Client: The site on this DUF2383 domain-containing protein places greasy helical side chains beside a cluster of mixed charges. How does a minibinder cover the first while accommodating the second?

Target: MINNTIDTLNDVTKMLIDSQKGYEKSADIVSDKVFYKTEFERRAKQRGNLVLEFQAEVQRLGGDFETKGGVVGAMHRAGTDISSLFQDNEKAALEAIDDGEEKLFDTIKSKIKDDELTPSAIQLLNKAMLSAREGEAFADRWSENA

Starting binder, 77 residues: SLTKEEKIKRIMDIIKDLIYMIDYLLENSDDPDEVIAKLLSDDDDDVDVDDEDEKEILETIKFIKKIIKKLIKLINQ

Co-folded model of the target and the binder:
């Protein structure tokens, strides 16, 4: 249980770091649109706070916490930058956010279902999963209005 | 519409992400000399392999090469 919990928290920590970097990228892409930029920066900070909470729990359990995102996240961000060269910055940013948040939500849902986890980890995972759902809903709504 | 300065910034950000991905490959490969050889090769690598770790490495190499080709095309415009 404890080893499975540490592994799960670290997998999701890596995804949360990528999510934070993805929101930072999106804010940078739309830098001339104050309302988009401000919201993306706020969500990047929210993800950073979740990263700190996950890292603290891994440390409390005696594990070594993740400090870096994955290579898939870097590929996704590079693809977003290329996309922004050929289409609307807001569209590129919102599509990247929607895709990333959906993947984060699905991964956490699967880990809660399949992994043997401590109650404290499940609470953190639920918090992150709710945050991902809110991010996806935000991206959908702003994409329709953009 | 992107200004010239914004386009340059996007290209530089892509280069930073390429460097991150290359560092990842070298840190996580059992044979970094082979990774370097594949990155410098003109051949298209077949990523249809059974080993999941090798598949990730080959897919990342293929993606890096694709992005570099796109950057060269943008520079020549």

Consultant: This one uses helices 1 and 3. Its K9, R10, D13 and D17 face the charges, while I14, M21, Y24 and F63 lie along the stretch from target V71 to I82. Every structure and binding outcome here is predicted, and none is measured.

Client: What does the first step, D17E/I67T, do?

Consultant: It is predicted to strengthen binding greatly, making this the current lead. Binder D17 sits near the like-charged target D81; the longer E17 forms a salt bridge with target R77 and rests against R77 and A78. Binder T67 mostly gives up isoleucine's contact with target I82, while binder T60 gains target V71. The new bridge plausibly helps, but neither mutation is tested alone.

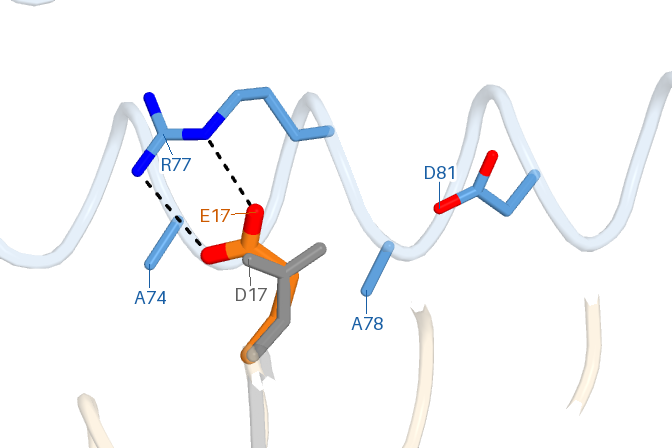
D17E with target A74, R77, A78 and D81, showing the old side chain in gray, the new in orange and target residues in blue. Only one of the repeated predictions is pictured each time, with dashes for its possible hydrogen bonds; the text goes by what most predictions agree on, which may be fewer bonds.

Client: And F63L?

Consultant: Predicted binding weakens sharply. Binder F63 covers target M75 and A78, whereas the leucine variant cannot be placed reliably on the target. The smaller side chain may leave that surface underfilled.

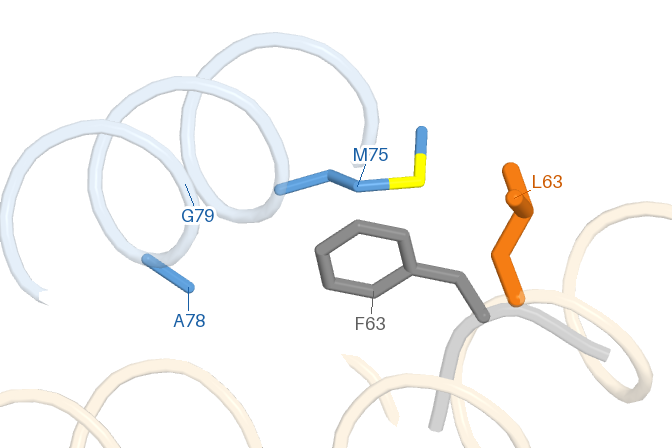
F63L beside target M75, A78 and G79.

Client: What about R10Y/Y24L?

Consultant: The pair is predicted to weaken binding. Binder Y10 lies against target D81, S84 and L85, without arginine's salt bridge to target D28 or its hydrogen bonds. Binder L24 touches target K68 and G70 as well as V71, but binder M21 loses target V71. Either mutation could be responsible.

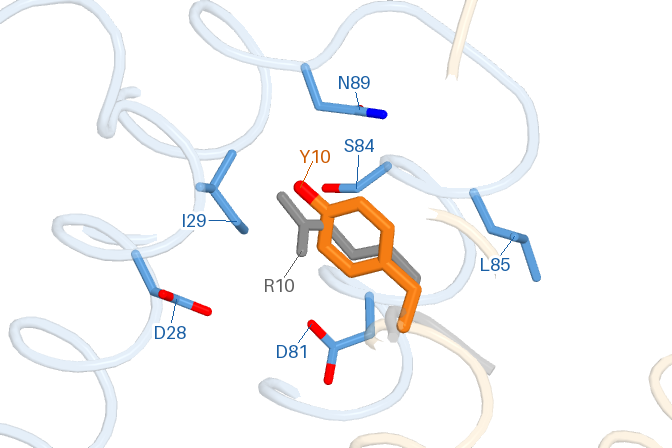
R10Y among target D28, I29, D81, S84 and L85.

Client: How does Y24I fare?

Consultant: It is expected to weaken binding. Isoleucine keeps tyrosine's contact with target V71 and adds target G70, so the contacts alone don't explain this. Perhaps a broad ring covers the spot better.

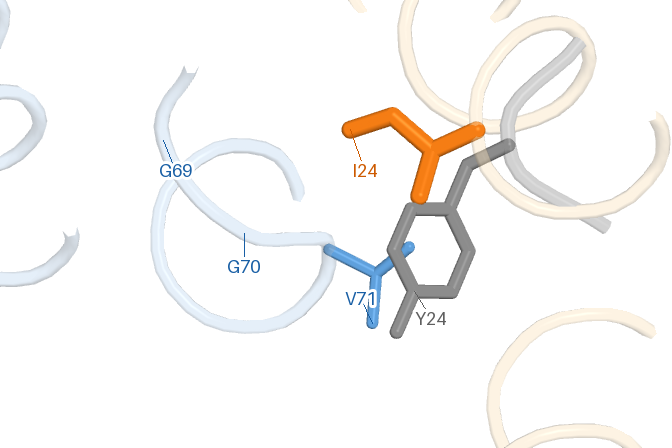
Y24I with target G69, G70 and V71.

Client: What comes of D13E?

Consultant: This mutation is predicted to strengthen binding and joins the current lead. Like aspartate, binder E13 pairs with target K25 while near target D28 and D81. Its neighbours change: binder R10 trades a hydrogen bond to target S84 for a salt bridge to target D81, and binder E17 gains a bridge to target K25. The extra methylene may let the whole charge network settle better.

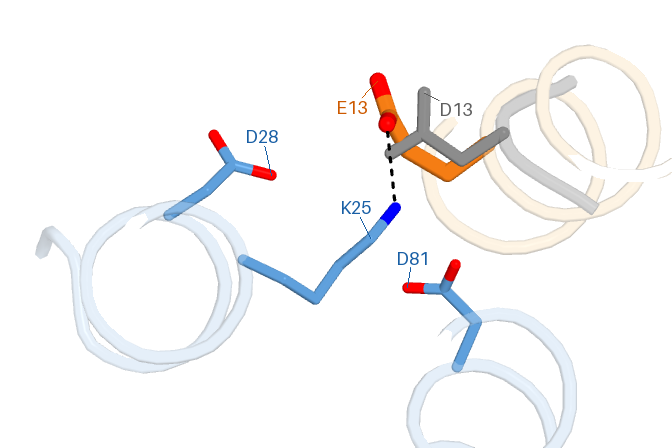
D13E facing target K25, D28 and D81.

Client: And L74A?

Consultant: Binding is predicted to weaken. Binder L74 only grazes target L85 and F86, and alanine retains just a faint touch on the former. Leucine may supply useful edge coverage or support the binder's own fold.

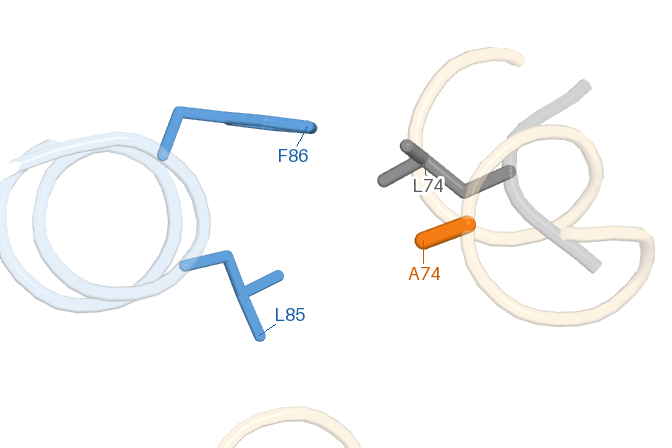
L74A near target L85 and F86.

Client: What happens with E56F?

Consultant: It is predicted to weaken binding substantially. The ring keeps glutamate's contact with target V71 and adds target V72, but binder T60 loses its hold on target V71. The added bulk may disturb neighbouring packing.

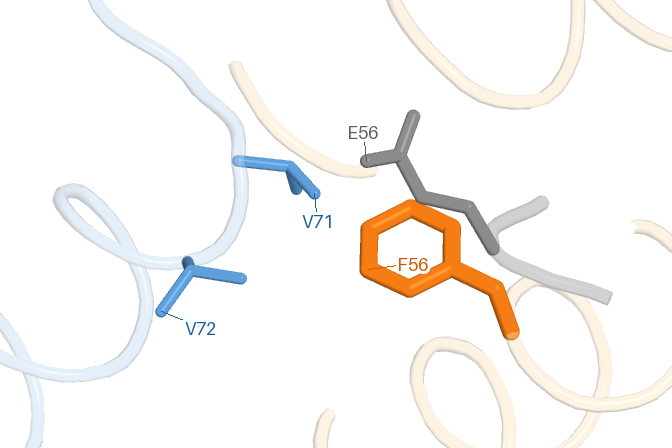
E56F beside target V71 and V72.

Client: How about M21I/L74A?

Consultant: Together they are expected to weaken binding greatly. Binder I21 meets target V71, A74 and M75, as methionine does, and binder A74 touches target F86. Elsewhere, binder R10 loses its bridge to target D81, and binder K7 leaves target L85. Since L74A alone costs less, M21I probably adds to the damage.

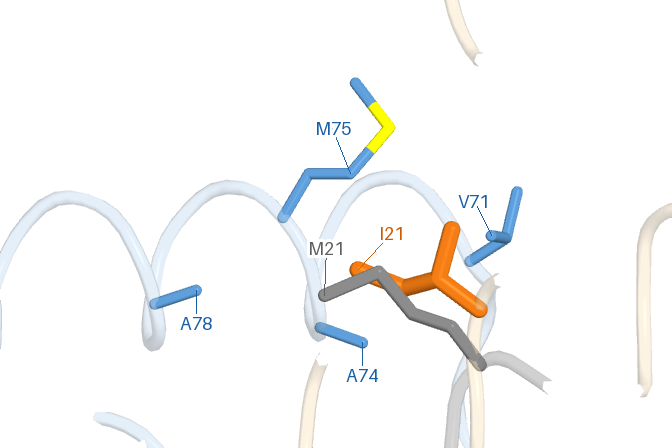
M21I with target V71, A74, M75 and A78.

Client: And R10F?

Consultant: Modelled binding weakens markedly. Phenylalanine still touches target I29 and L85 but cannot reproduce arginine's bridges to target D28 and D81. The bridges from binder K9 to target D28 and binder E17 to target K25 also disappear, suggesting that arginine anchors the wider network.

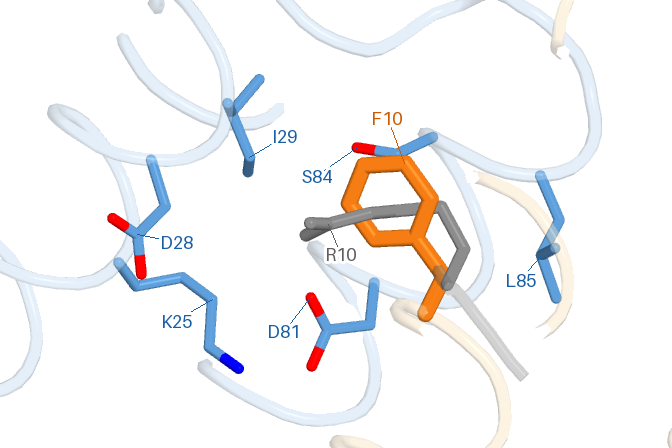
R10F among target K25, D28, I29, D81 and L85.

Client: What does T60Y do?

Consultant: This step is predicted to weaken binding severely. Binder T60 sits against target V71 and M75; tyrosine adds target V72, but binder E56 loses target V71 and binder K7 loses target L85. As with E56F, a ring here may shift how the binder sits.

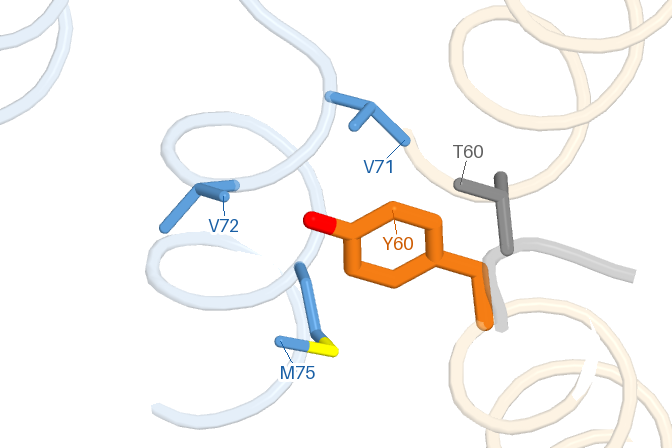
T60Y against target V71, V72 and M75.

Client: What about I14Y/M21I?

Consultant: The prediction is that they weaken binding. Binder Y14 keeps target I82, adds target A78, and exchanges packing on target D81 for a backbone hydrogen bond. Binder I21 retains methionine's partners, while binder E56 loses target V71. The contacts single out neither mutation.

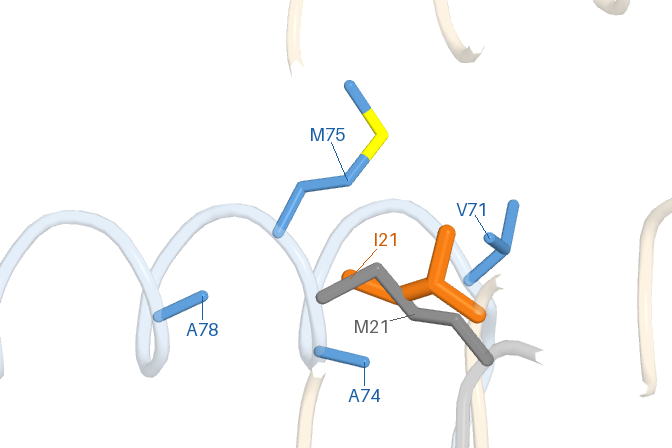
M21I beside target V71, A74, M75 and A78.

Client: And K9R/E13N?

Consultant: That combination is predicted to weaken binding. Binder R9 preserves lysine's bridge to target D28, but the neutral N13 gives up the bridge to target K25, and binder R10 loses its bridges to target D28 and D81. Relief from like-charge repulsion apparently fails to repay those losses.

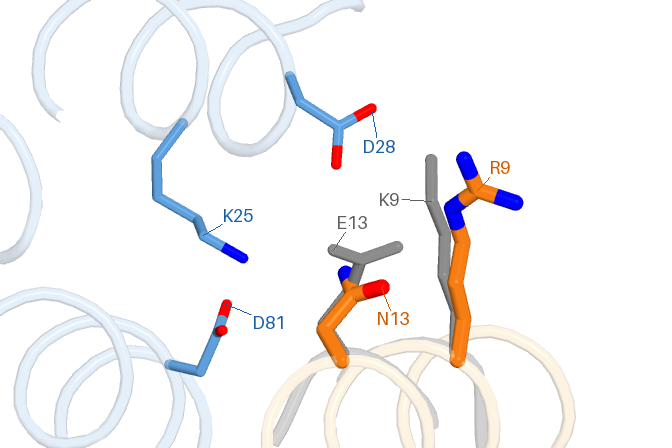
E13N and K9R with target K25, D28 and D81.

Client: How does M21L fare?

Consultant: Computed binding weakens steeply. Leucine touches the same target V71, A74 and M75, though binder E17 loses its bridge to target K25. Together with the isoleucine variants, this suggests that the flexible, unbranched methionine fits where branched chains struggle.

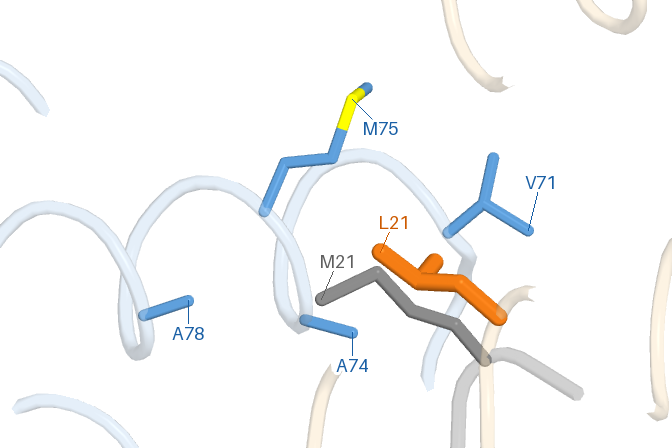
M21L facing target V71, A74, M75 and A78.

Client: What comes of E17I/L74V?

Consultant: It is predicted to weaken binding drastically, leaving no dependable bound arrangement to inspect. Isoleucine cannot replace binder E17's bridges to target K25 and R77, and valine shortens the side chain near target L85 and F86. Both may contribute.

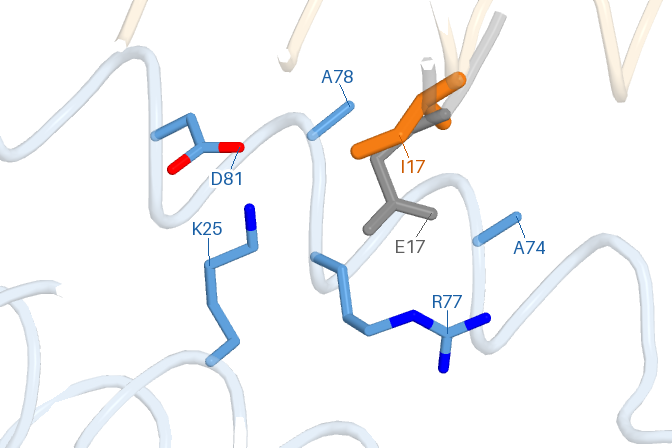
E17I with target K25, R77, A78 and D81.

Client: And I64V?

Consultant: Predicted binding is essentially unchanged, so the current lead stays. Neither side chain contacts the target consistently, and the binder seems to tolerate losing a methyl group here.

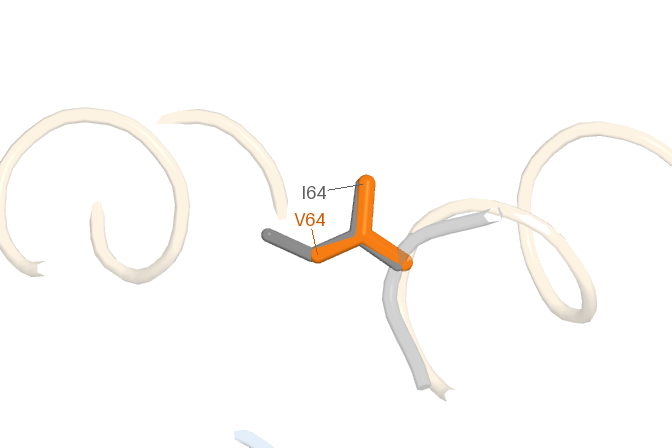
I64V, with no target residue near enough to be drawn.

Client: What about E27R?

Consultant: Binding is expected to hold about level, and the mutation is not kept. Binder E27's salt bridge to target K68 gives way to neighbouring positive charges. That bridge presumably contributes little, perhaps because the target's lysine sits on a loop that can adjust.

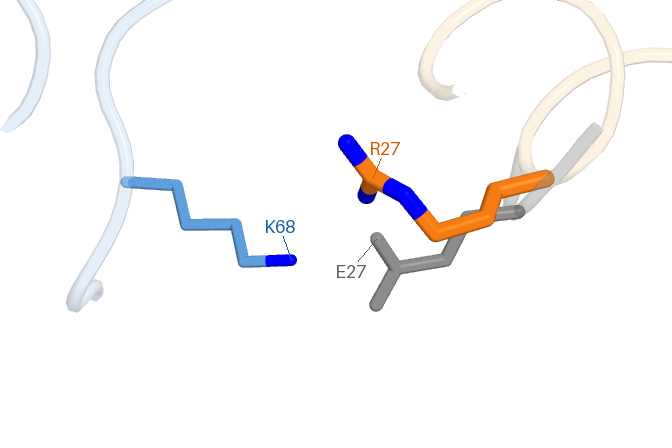
E27R near target K68.

Client: What does F63W do?

Consultant: It leaves predicted binding much the same, and the current lead keeps F63. Tryptophan covers target M75 and A78 just as phenylalanine does. Given the leucine result, a large aromatic face seems to be what matters.

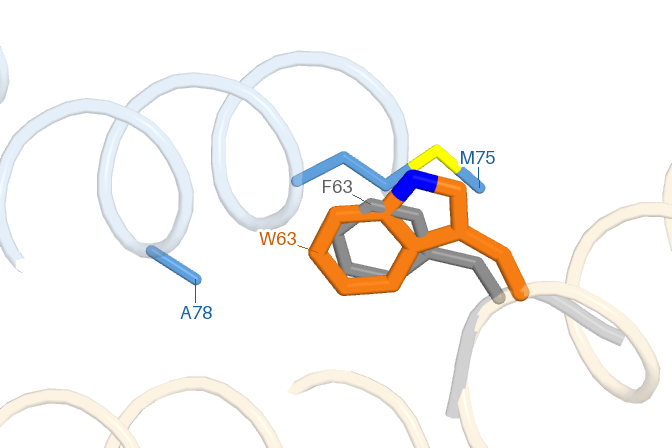
F63W against target M75 and A78.

Client: And L2P?

Consultant: It is predicted to strengthen binding and is carried forward. Proline keeps leucine's contact with target L85, and binder L74 now settles against that residue too. Proline may stiffen the binder's opening loop, though the contacts cannot establish that.

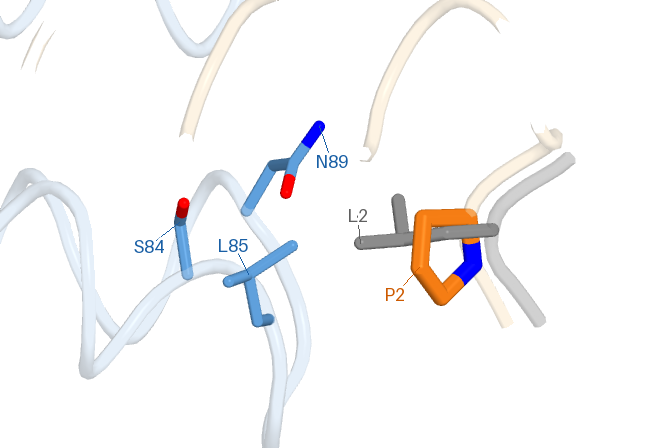
L2P beside target S84, L85 and N89.

Client: Which design comes out best overall?

Consultant: The one carrying L2P/D13E/D17E/I67T. It has a confidently modelled interface and is predicted to bind far more strongly than the start.

Final binder: SPTKEEKIKRIMEIIKELIYMIDYLLENSDDPDEVIAKLLSDDDDDVDVDDEDEKEILETIKFIKKTIKKLIKLINQ

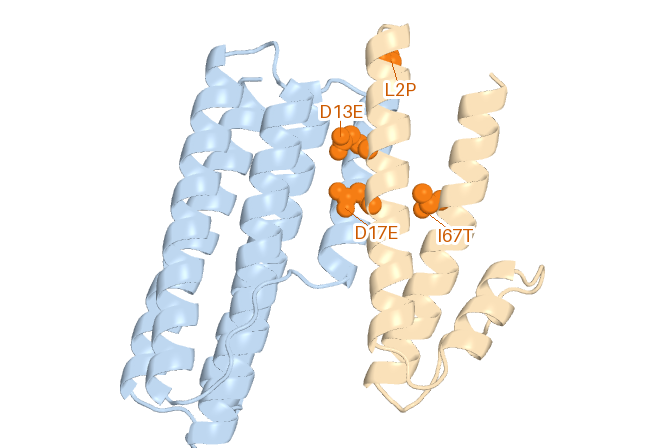
The final complex, with the target pale blue, the binder pale orange and side chains that differ from the start as orange spheres.

Client: So what does this target want from a binder?

Consultant: The predictions favor a network of long charged side chains on helix 1: binder K9 for target D28, binder R10 for target D28 and D81, and glutamates at 13 and 17 for target K25, the latter also reaching target R77.

Alongside that, they favor closely fitted nonpolar packing. Binder M21 and Y24 meet the patch around target V71, an aromatic at binder position 63 covers target M75 and A78, and binder I14 meets target I82. Binder P2 and L74 close around target L85. Binder Y20 hydrogen-bonds to the backbone of target G69, though its importance is untested.

The predictions disfavor aromatics at binder positions 10, 56 and 60, branched aliphatic replacements at 21, 24 and 63, and trimming L74. Variants that neutralize 13 or 17 also fare poorly, although each carries a second mutation. Binder positions 27 and 64 tolerate the changes tried. Touching more target residues is not enough: predicted binding is best when the packing fits and the central salt bridges stay intact.